Tuning a nanobody against a Listeria DUF2577 protein

A tyrosine sits on a strand of our target, a DUF2577 domain-containing protein from Listeria, in a site that mixes greasy side chains with acidic ones. The binder is a nanobody (VHH), numbered sequentially along its chain rather than by an antibody scheme. Every structure and binding effect here is computed, not measured.

Target, possibly one domain of the protein: MRYDDINPAFDALQENITTASPYIVGVFAPESTVYISLNGEHRHAVNTDIGGLFEYDLVHLDVGDVVLFYVKNGTEYAVFFEERIRE

Starting binder: QVQLQESGGGLVQAGGSLRLSCAAAGRTSSIVSMGWFRQAPGKEREFVGTMYLRGGRTYYADSVKGRFIISRDNAKNTVYLQMNSLKPEDTAVYYCAAKAINRAARRLVEYWGQGTQVTVSS

Backbone model:
């Protein structure tokens, strides 16, 4: 289930991330590395599966937190999606 | 829990077409992807293709790319595999698979159908 105001064509997430369920399921490029930060801090690497699906448990979130998703290009990290926690 | 039921398998001549269906039941709102695998006798199960239900993005194995198309029926929780330009090497049991979110365990869970036989004669 995703919020109605998000365009599915540009949405990296498969499920809302909430304080009650601080768990990420997303899609990116197949067999790639996605980096995830909370409020711009402590990027954590996860790998996508053969079709691009990835998952990560954030453990704890507060309303207003921003979850950022990055791809690494050489030595630089570029944000390709971000989600503010609404609930 | 999620239950998957494949249908549409059968015998078809080389060069022909066949459409497989996979109907999902149970906690279908938790499903994030539905896809297809196949297994020929004496071989390991191989990936065929998958669809991510949000946004409809698809990904295919190189051996079927351009010939097989995954689509869905938004109203029925059903995913299809349209198989065109079939070859004898496509002969296999085709399995539907789904990945679904288990929110309590905070992990993805895989579900499998029972399989449907596709036989391509020369």
């Amino acid at each position: 289930m995703r919020y109605d105001d998000i365009n599915p064509a540009f949405d990296a997430l498969q499920e809302n991330i909430t304080t009650a369920s601080p768990y990420i399921v997303g899609v990116f490029a197949p067999e790639s590395t996605v980096y995830i930060s909370l409020n711009g801090e402590h990027r954590h690497a996860v790998n996508t599966d053969i079709g691009g699906l990835f998952e990560y448990d954030l453990v704890h979130l507060d309303v207003g937190d921003v979850v950022l998703f990055y791809v690494k290009n050489g030595t630089e990290y570029a944000v390709f999606f971000e989600e503010r926690i609404r609930e | 829990q999620v239950q998957l039921q494949e249908s549409g398998g059968g015998l078809v001549q080389a060069g022909g077409s066949l459409r497989l269906s996979c109907a999902a039941a149970g906690r279908t709102s938790s499903i994030v992807s539905m896809g297809w695998f196949r297994q020929a006798p004496g071989k390991e199960r191989e990936f065929v293709g998958t669809m991510y239900l949000r946004g409809g993005r698809t990904y295919y194995a190189d051996s079927v790319k351009g010939r097989f198309i995954i689509s869905r029926d938004n109203a029925k929780n059903t995913v299809y595999l349209q198989m065109n330009s079939l070859k004898p090497e496509d002969t296999a049991v085709y399995y539907c698979a789904a990945k679904a979110i288990n929110r309590a365990a905070r992990r993805l869970v895989e579900y499998w159908g029972q399989g449907t036989q596709v036989t391509v004669s020369s």

That tyrosine is the target's Tyr23. In the starting model, the binder's CDR3 loop lies against it, while CDR1 and CDR2 meet the neighbouring surface. Each step makes one mutation in the best design so far, and only improvements are carried forward.

1. Would K99W change how the binder binds the target? Yes, it is predicted to bind far more weakly. Lys99, in the binder's CDR3, forms a salt bridge with the target's Asp49 and rests against its Leu53. With tryptophan, the model finds no reliable placement for the binder. Losing the charge and adding a bulky ring could both contribute.

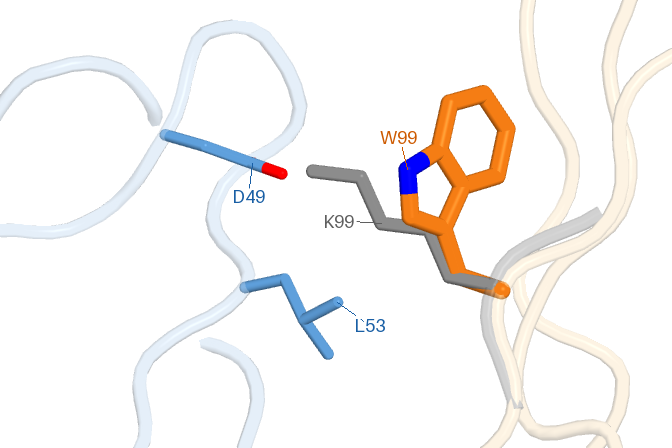
K99W, laid onto the earlier design's pose beside target Asp49 and Leu53, with the old side chain gray, the new one orange and target residues blue. Only one of the repeated predictions is pictured each time, with dashes for its possible hydrogen bonds; the text goes by what most predictions agree on, which may be fewer bonds.

2. If we swap in V32M, does the binder hold on any differently? Yes, its predicted hold is much poorer. Val32, in the binder's CDR1, nestles against the target's Gln14, Val25 and Leu53. Methionine is also hydrophobic, yet no convincing complex emerges, so perhaps its longer chain has too little room.

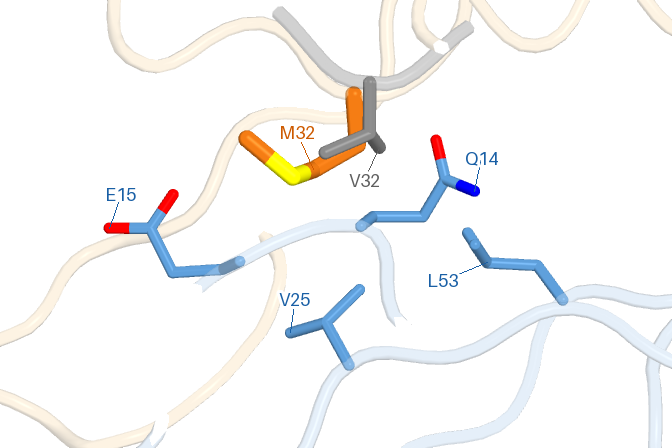
V32M beside target Gln14, Glu15, Val25 and Leu53.

3. What happens to binding with L108W? Predicted binding drops sharply. The binder's Leu108, in CDR3, lies against the target's Val25, Leu53 and Glu55, and its backbone hydrogen-bonds to Tyr23 and Glu55. Tryptophan leaves the binding position uncertain. A large ring may not fit where the backbone has to come so close.

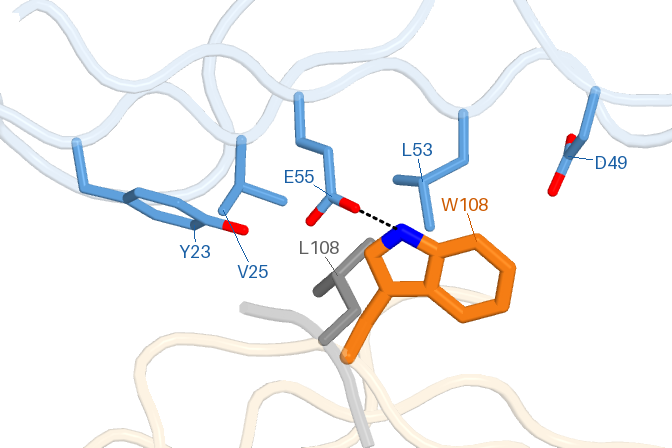
L108W among target Tyr23, Val25, Asp49, Leu53 and Glu55.

4. Would you expect Y59H to help the binder engage the target? Yes, the prediction says it helps, and this becomes the best design so far. Tyr59, in the binder's CDR2, touches the target's Pro30 and Gly51, whereas histidine touches only Pro30. A smaller ring may sit more easily against these loops, though the contacts alone do not explain the gain.

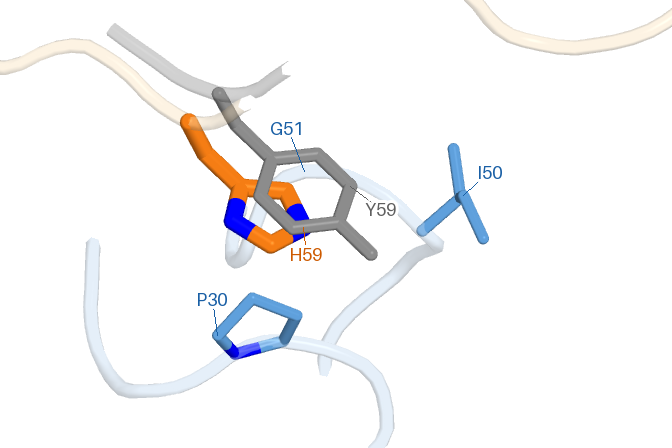
Y59H near target Pro30, Ile50 and Gly51.

5. Is the R106I variant a weaker or stronger partner? Much weaker, by prediction. Arg106, in the binder's CDR3, lies along the target's Pro22, Tyr23 and Asp57, and forms a salt bridge with that aspartate. Isoleucine keeps only the Tyr23 contact, which suggests that both reach and charge matter here.

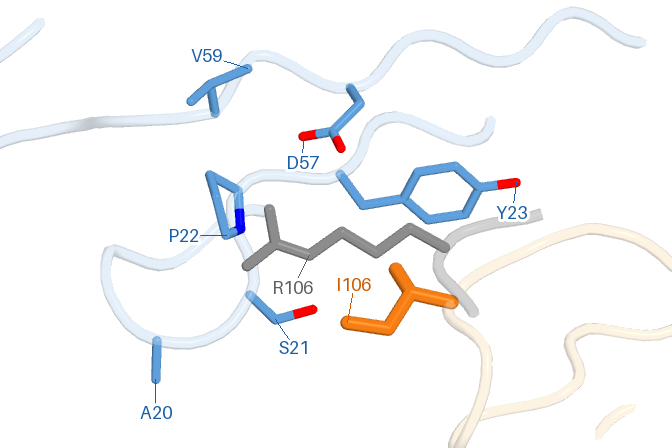
R106I near target Pro22, Tyr23 and Asp57.

6. Should we expect I101L to boost binding? No, expect a steep decline. At this CDR3 position, both isoleucine and leucine touch the target's Glu15, Tyr23 and Val25. However, the binder's Leu108 loses its backbone hydrogen bond to Tyr23, and its Arg106 gains one. Simply moving a branch in the side chain may be enough to shift the loop.

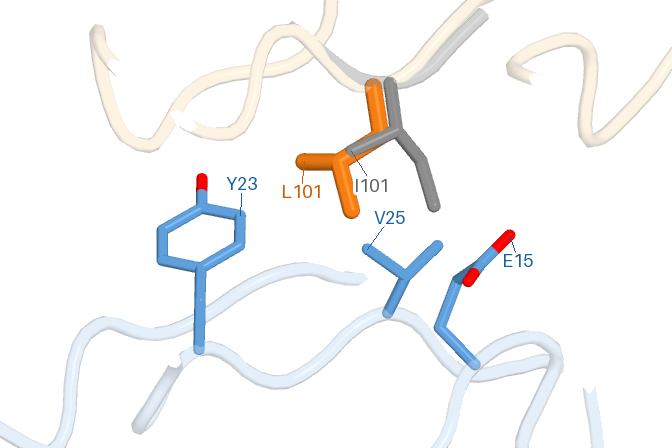
I101L against target Glu15, Tyr23 and Val25.

7. Would R106Y leave binding any different? Yes, far weaker in the model. The binder's new tyrosine touches the target's Pro22, Tyr23 and Asp57, as arginine does, and adds a hydrogen bond to the backbone of Ala20. The salt bridge is gone, however, and a neutral ring apparently cannot make up for it.

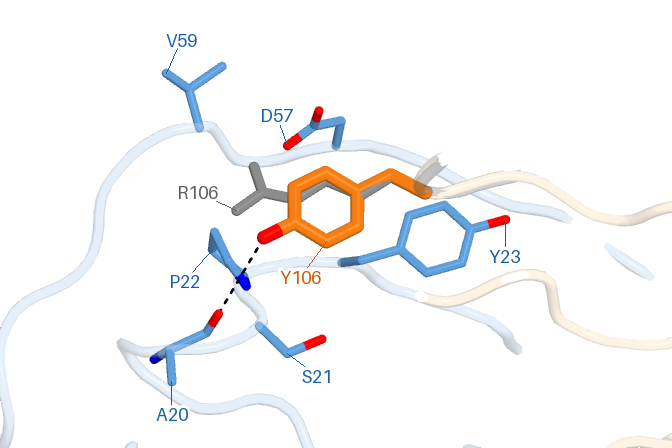
R106Y near target Ala20, Pro22, Tyr23 and Asp57.

8. With L108M swapped in, does the binder's hold change? Yes, it is predicted to loosen. Methionine keeps the backbone hydrogen bonds to the target's Tyr23 and Glu55 and still meets Val25 and Glu55, but it loses the target's Leu53. Leucine's compact fork probably fills this spot better than either a slender chain or the earlier ring.

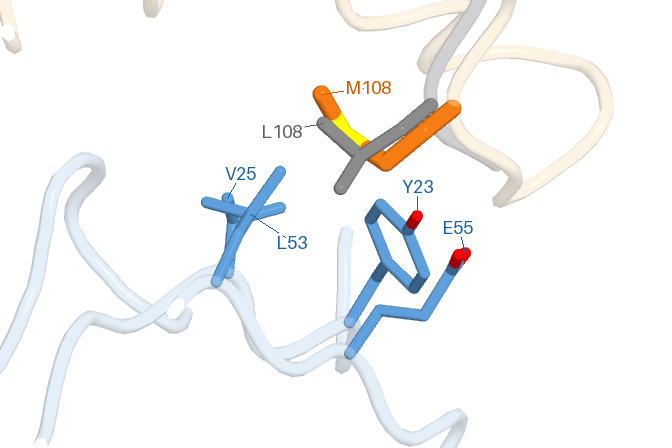
L108M among target Tyr23, Val25, Leu53 and Glu55.

9. What does R106V do to binding? Computed binding falls a long way. The binder's valine touches the target's Tyr23 and Asp57 but gives up Pro22 and the salt bridge. A hydrophobic group beside an aspartate offers its charge no partner, which likely accounts for part of the loss.

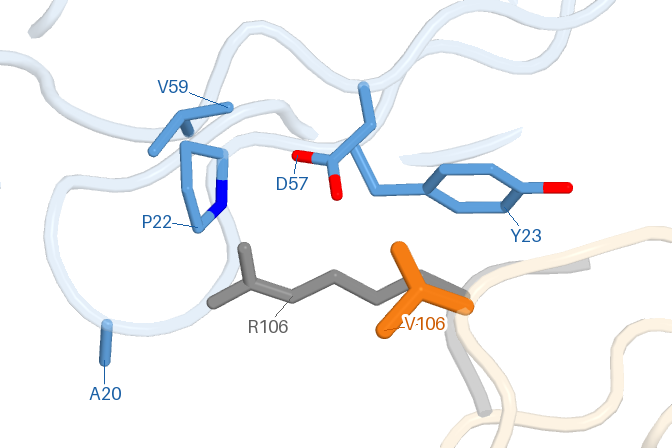
R106V near target Pro22, Tyr23 and Asp57.

10. Might R57F help the binder engage? No, it is expected to hinder engagement. Arg57, in the binder's CDR2, only grazes the target's Val27, and phenylalanine only grazes Ala9. Such faint contacts do not explain the decline, although the ring evidently finds little to settle against.

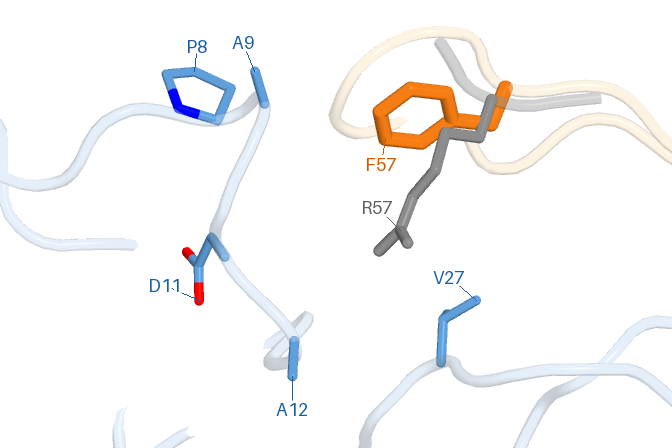
R57F with target Pro8, Ala9, Asp11 and Val27.

11. Does L53Y make a weaker or stronger partner? Neither, the model suggests, so it is not kept. The binder's own Leu53, in CDR2, has no lasting contact with the target. Tyrosine just brushes the target's Gln14, and the binder's Arg54 gains a backbone hydrogen bond to that residue. An added bond need not bring a predicted benefit.

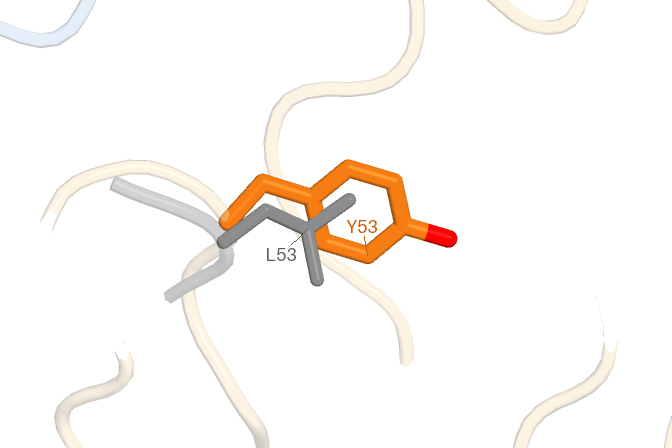
L53Y in the binder, with no target residue close enough to be drawn.

12. Should we expect a boost from Y52R? No, expect a large decline. In the best design so far, Tyr52 of the binder's CDR2 rests on the target's Val27, Gly51 and Leu53, and hydrogen-bonds to the backbone of Gly51, Gly52 and Leu53. With arginine, no dependable arrangement is found. A long, charged chain may be hard to accommodate on this largely uncharged patch.

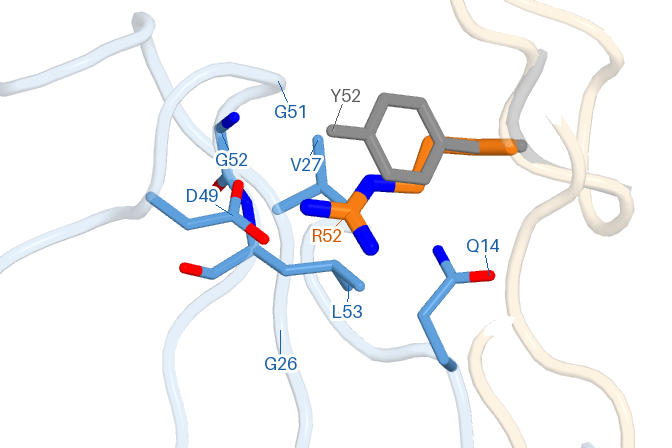
Y52R, laid onto the earlier design's pose near target Val27, Gly51, Gly52 and Leu53.

13. Would R106S make the binder bind any differently? Yes, more weakly in the prediction. Serine keeps the target's Tyr23 but loses Pro22 and Asp57, salt bridge included. Isoleucine also touches only Tyr23 and fares worse, so lost contacts cannot be the whole explanation.

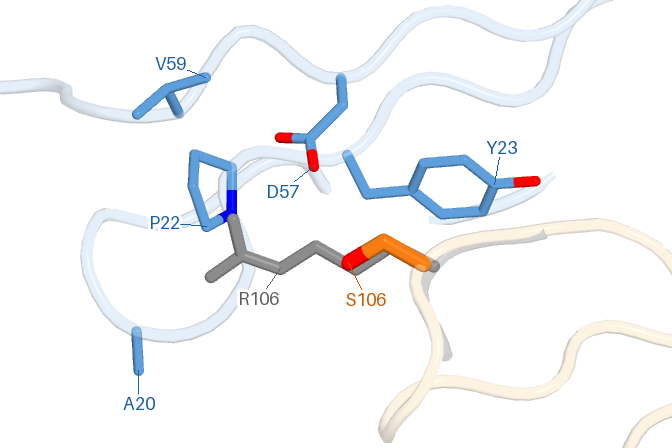
R106S near target Pro22, Tyr23 and Asp57.

14. If R106M goes in, does the binder hold on differently? Yes, its modelled hold weakens. Methionine stretches along the target's Ser21, Pro22 and Tyr23, somewhat like arginine's hydrocarbon stem, but does not engage Asp57. Length without a positive tip seems insufficient.

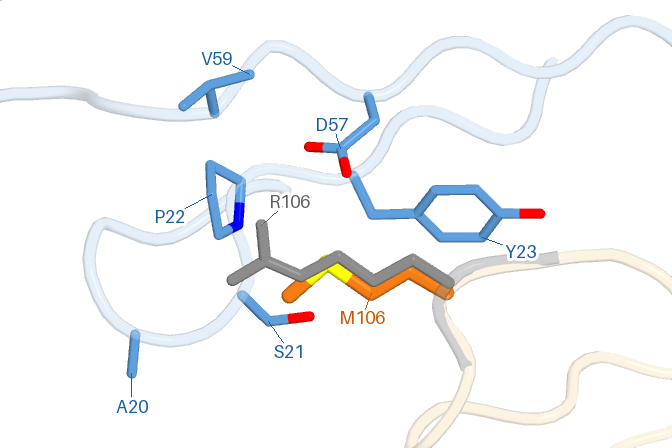
R106M near target Ser21, Pro22, Tyr23 and Asp57.

15. What happens to binding when Y52N is introduced? Predicted binding increases, and Y52N joins Y59H in the best design so far. Asparagine gives up tyrosine's contacts and hydrogen-bonds to the target's Gln14 instead. Meanwhile, the binder's His59 comes to rest on the target's Gly51, and its Arg54 leaves Pro8. A short, neutral, polar side chain may let CDR2 settle in a way that neither tyrosine nor arginine allows.

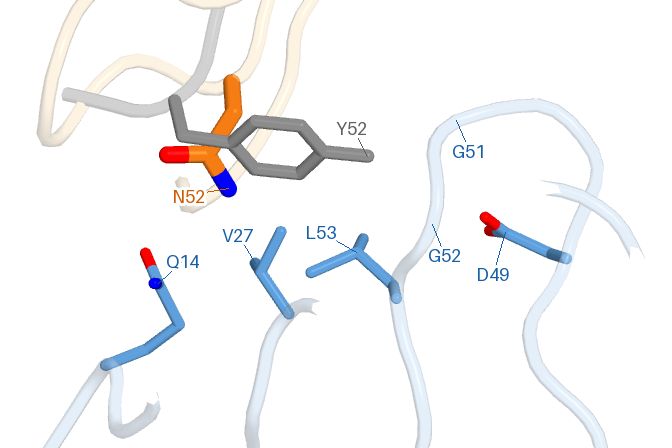
Y52N with target Gln14, Val27, Gly51 and Leu53.

16. Would you expect R57N to aid engagement? No, predicted engagement is about the same, and arginine stays. The binder's Arg57 now skims the target's Val27 and Phe28, while asparagine makes no persistent contact. This peripheral position seems not to need its charge, although the phenylalanine result shows that not every replacement is harmless.

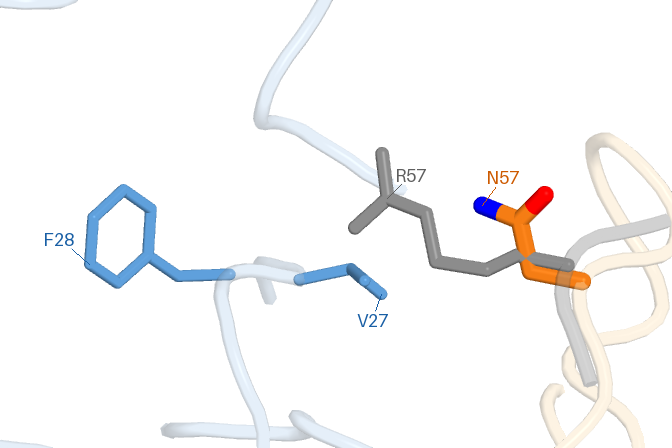
R57N near target Val27 and Phe28.

17. Is R106S a weaker or stronger partner now that the binder carries Asn52? Weaker, the model indicates. This time serine touches the target's Asp57 as well as Tyr23, but it still loses Pro22 and the salt bridge. The change in CDR2 does not appear to make this CDR3 arginine dispensable.

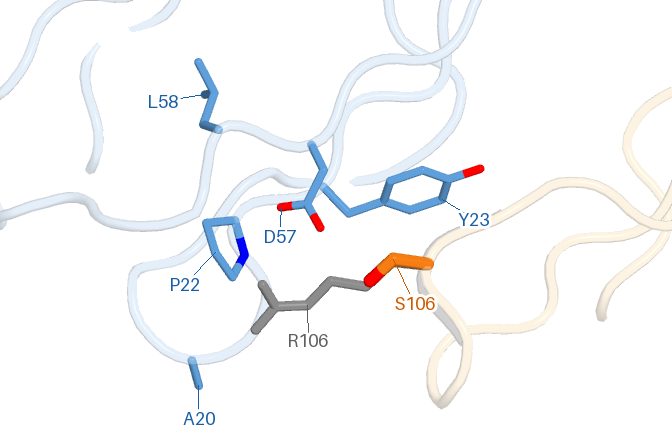
R106S near target Pro22, Tyr23, Asp57 and Leu58.

18. Is V32Y likely to boost binding? No, a severe decline is predicted. The binder's Val32 now sits against the target's Gln14 and Leu53, and with tyrosine the model cannot place the binder with any certainty. Methionine has the same effect, so the simplest inference is that the space suits a small side chain.

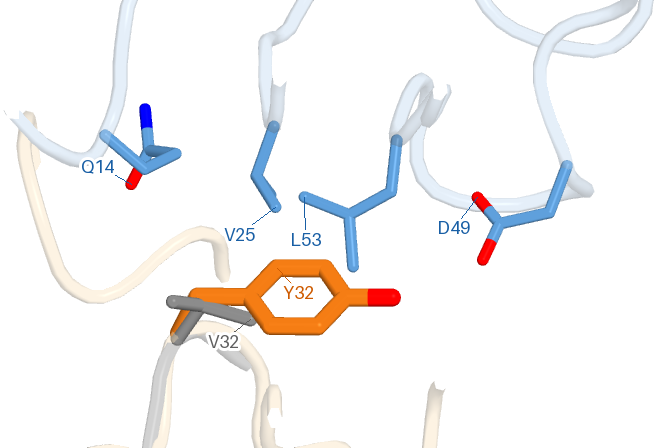
V32Y, laid onto the earlier design's pose near target Gln14, Val25, Asp49 and Leu53.

19. Would R106E alter how the binder binds? Yes, it is computed to bind more weakly. Glutamate keeps the target's Tyr23, loses Pro22 and puts a negative charge near Asp57, while the binder's Arg54 regains the target's Pro8. Despite the likely repulsion, the setback is milder than those from isoleucine, valine and tyrosine on the earlier design. Shape may therefore matter alongside charge, with aromatic rings and branching near the backbone especially awkward.

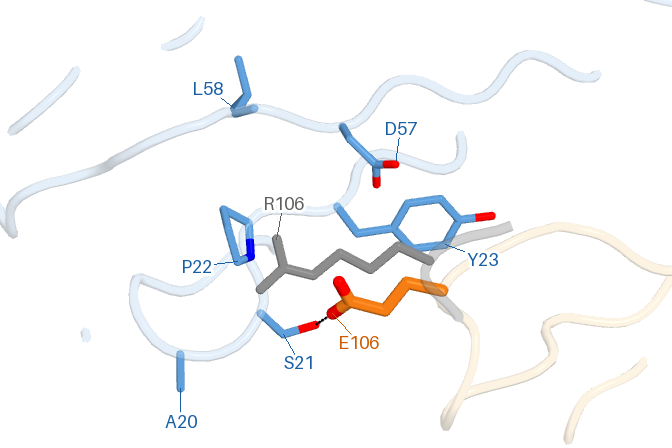
R106E near target Pro22, Tyr23 and Asp57.

The best design overall is Y52N+Y59H. It is predicted to bind far better than the starting nanobody, and its interface is modelled with confidence.

Final binder: QVQLQESGGGLVQAGGSLRLSCAAAGRTSSIVSMGWFRQAPGKEREFVGTMNLRGGRTHYADSVKGRFIISRDNAKNTVYLQMNSLKPEDTAVYYCAAKAINRAARRLVEYWGQGTQVTVSS

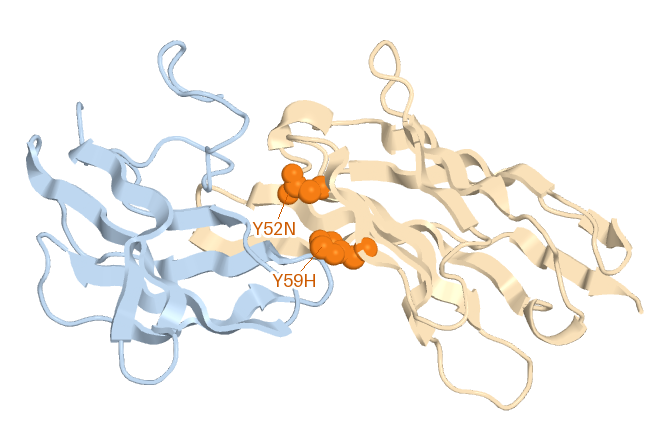
The final complex, with the target pale blue, the binder pale orange and the side chains changed by Y52N+Y59H as orange spheres.

So what does this target want? The predictions favor a closely fitted hydrophobic centre, with the binder's Val32, Ile101 and Leu108 covering the target's Tyr23, Val25 and Leu53. The backbone of binder residues 107 and 108 hydrogen-bonds to Tyr23, and that of 108 also to Glu55. Around this centre, the predictions favor positive side chains facing the target's acids: Lys99 at Asp49 and Arg106 at Asp57, the latter outperforming every replacement tried. The binder's Arg54 and Arg103 also pair with the target's Asp11 and Glu15, and its framework Phe47 rests on Ile50, though none of these is tested by mutation.

In CDR2, the predictions favor smaller polar residues over the original tyrosines: asparagine at 52, reaching the target's Gln14, and histidine at 59, against its Pro30 and Gly51. Binder positions 53 and 57 appear to contribute little. The changes to avoid, by these predictions, are extra bulk at 32 or 108, tryptophan at 99, arginine at 52, phenylalanine at 57 and loss of the arginine at 106, along with even mild-looking reshaping of the centre, such as I101L or L108M.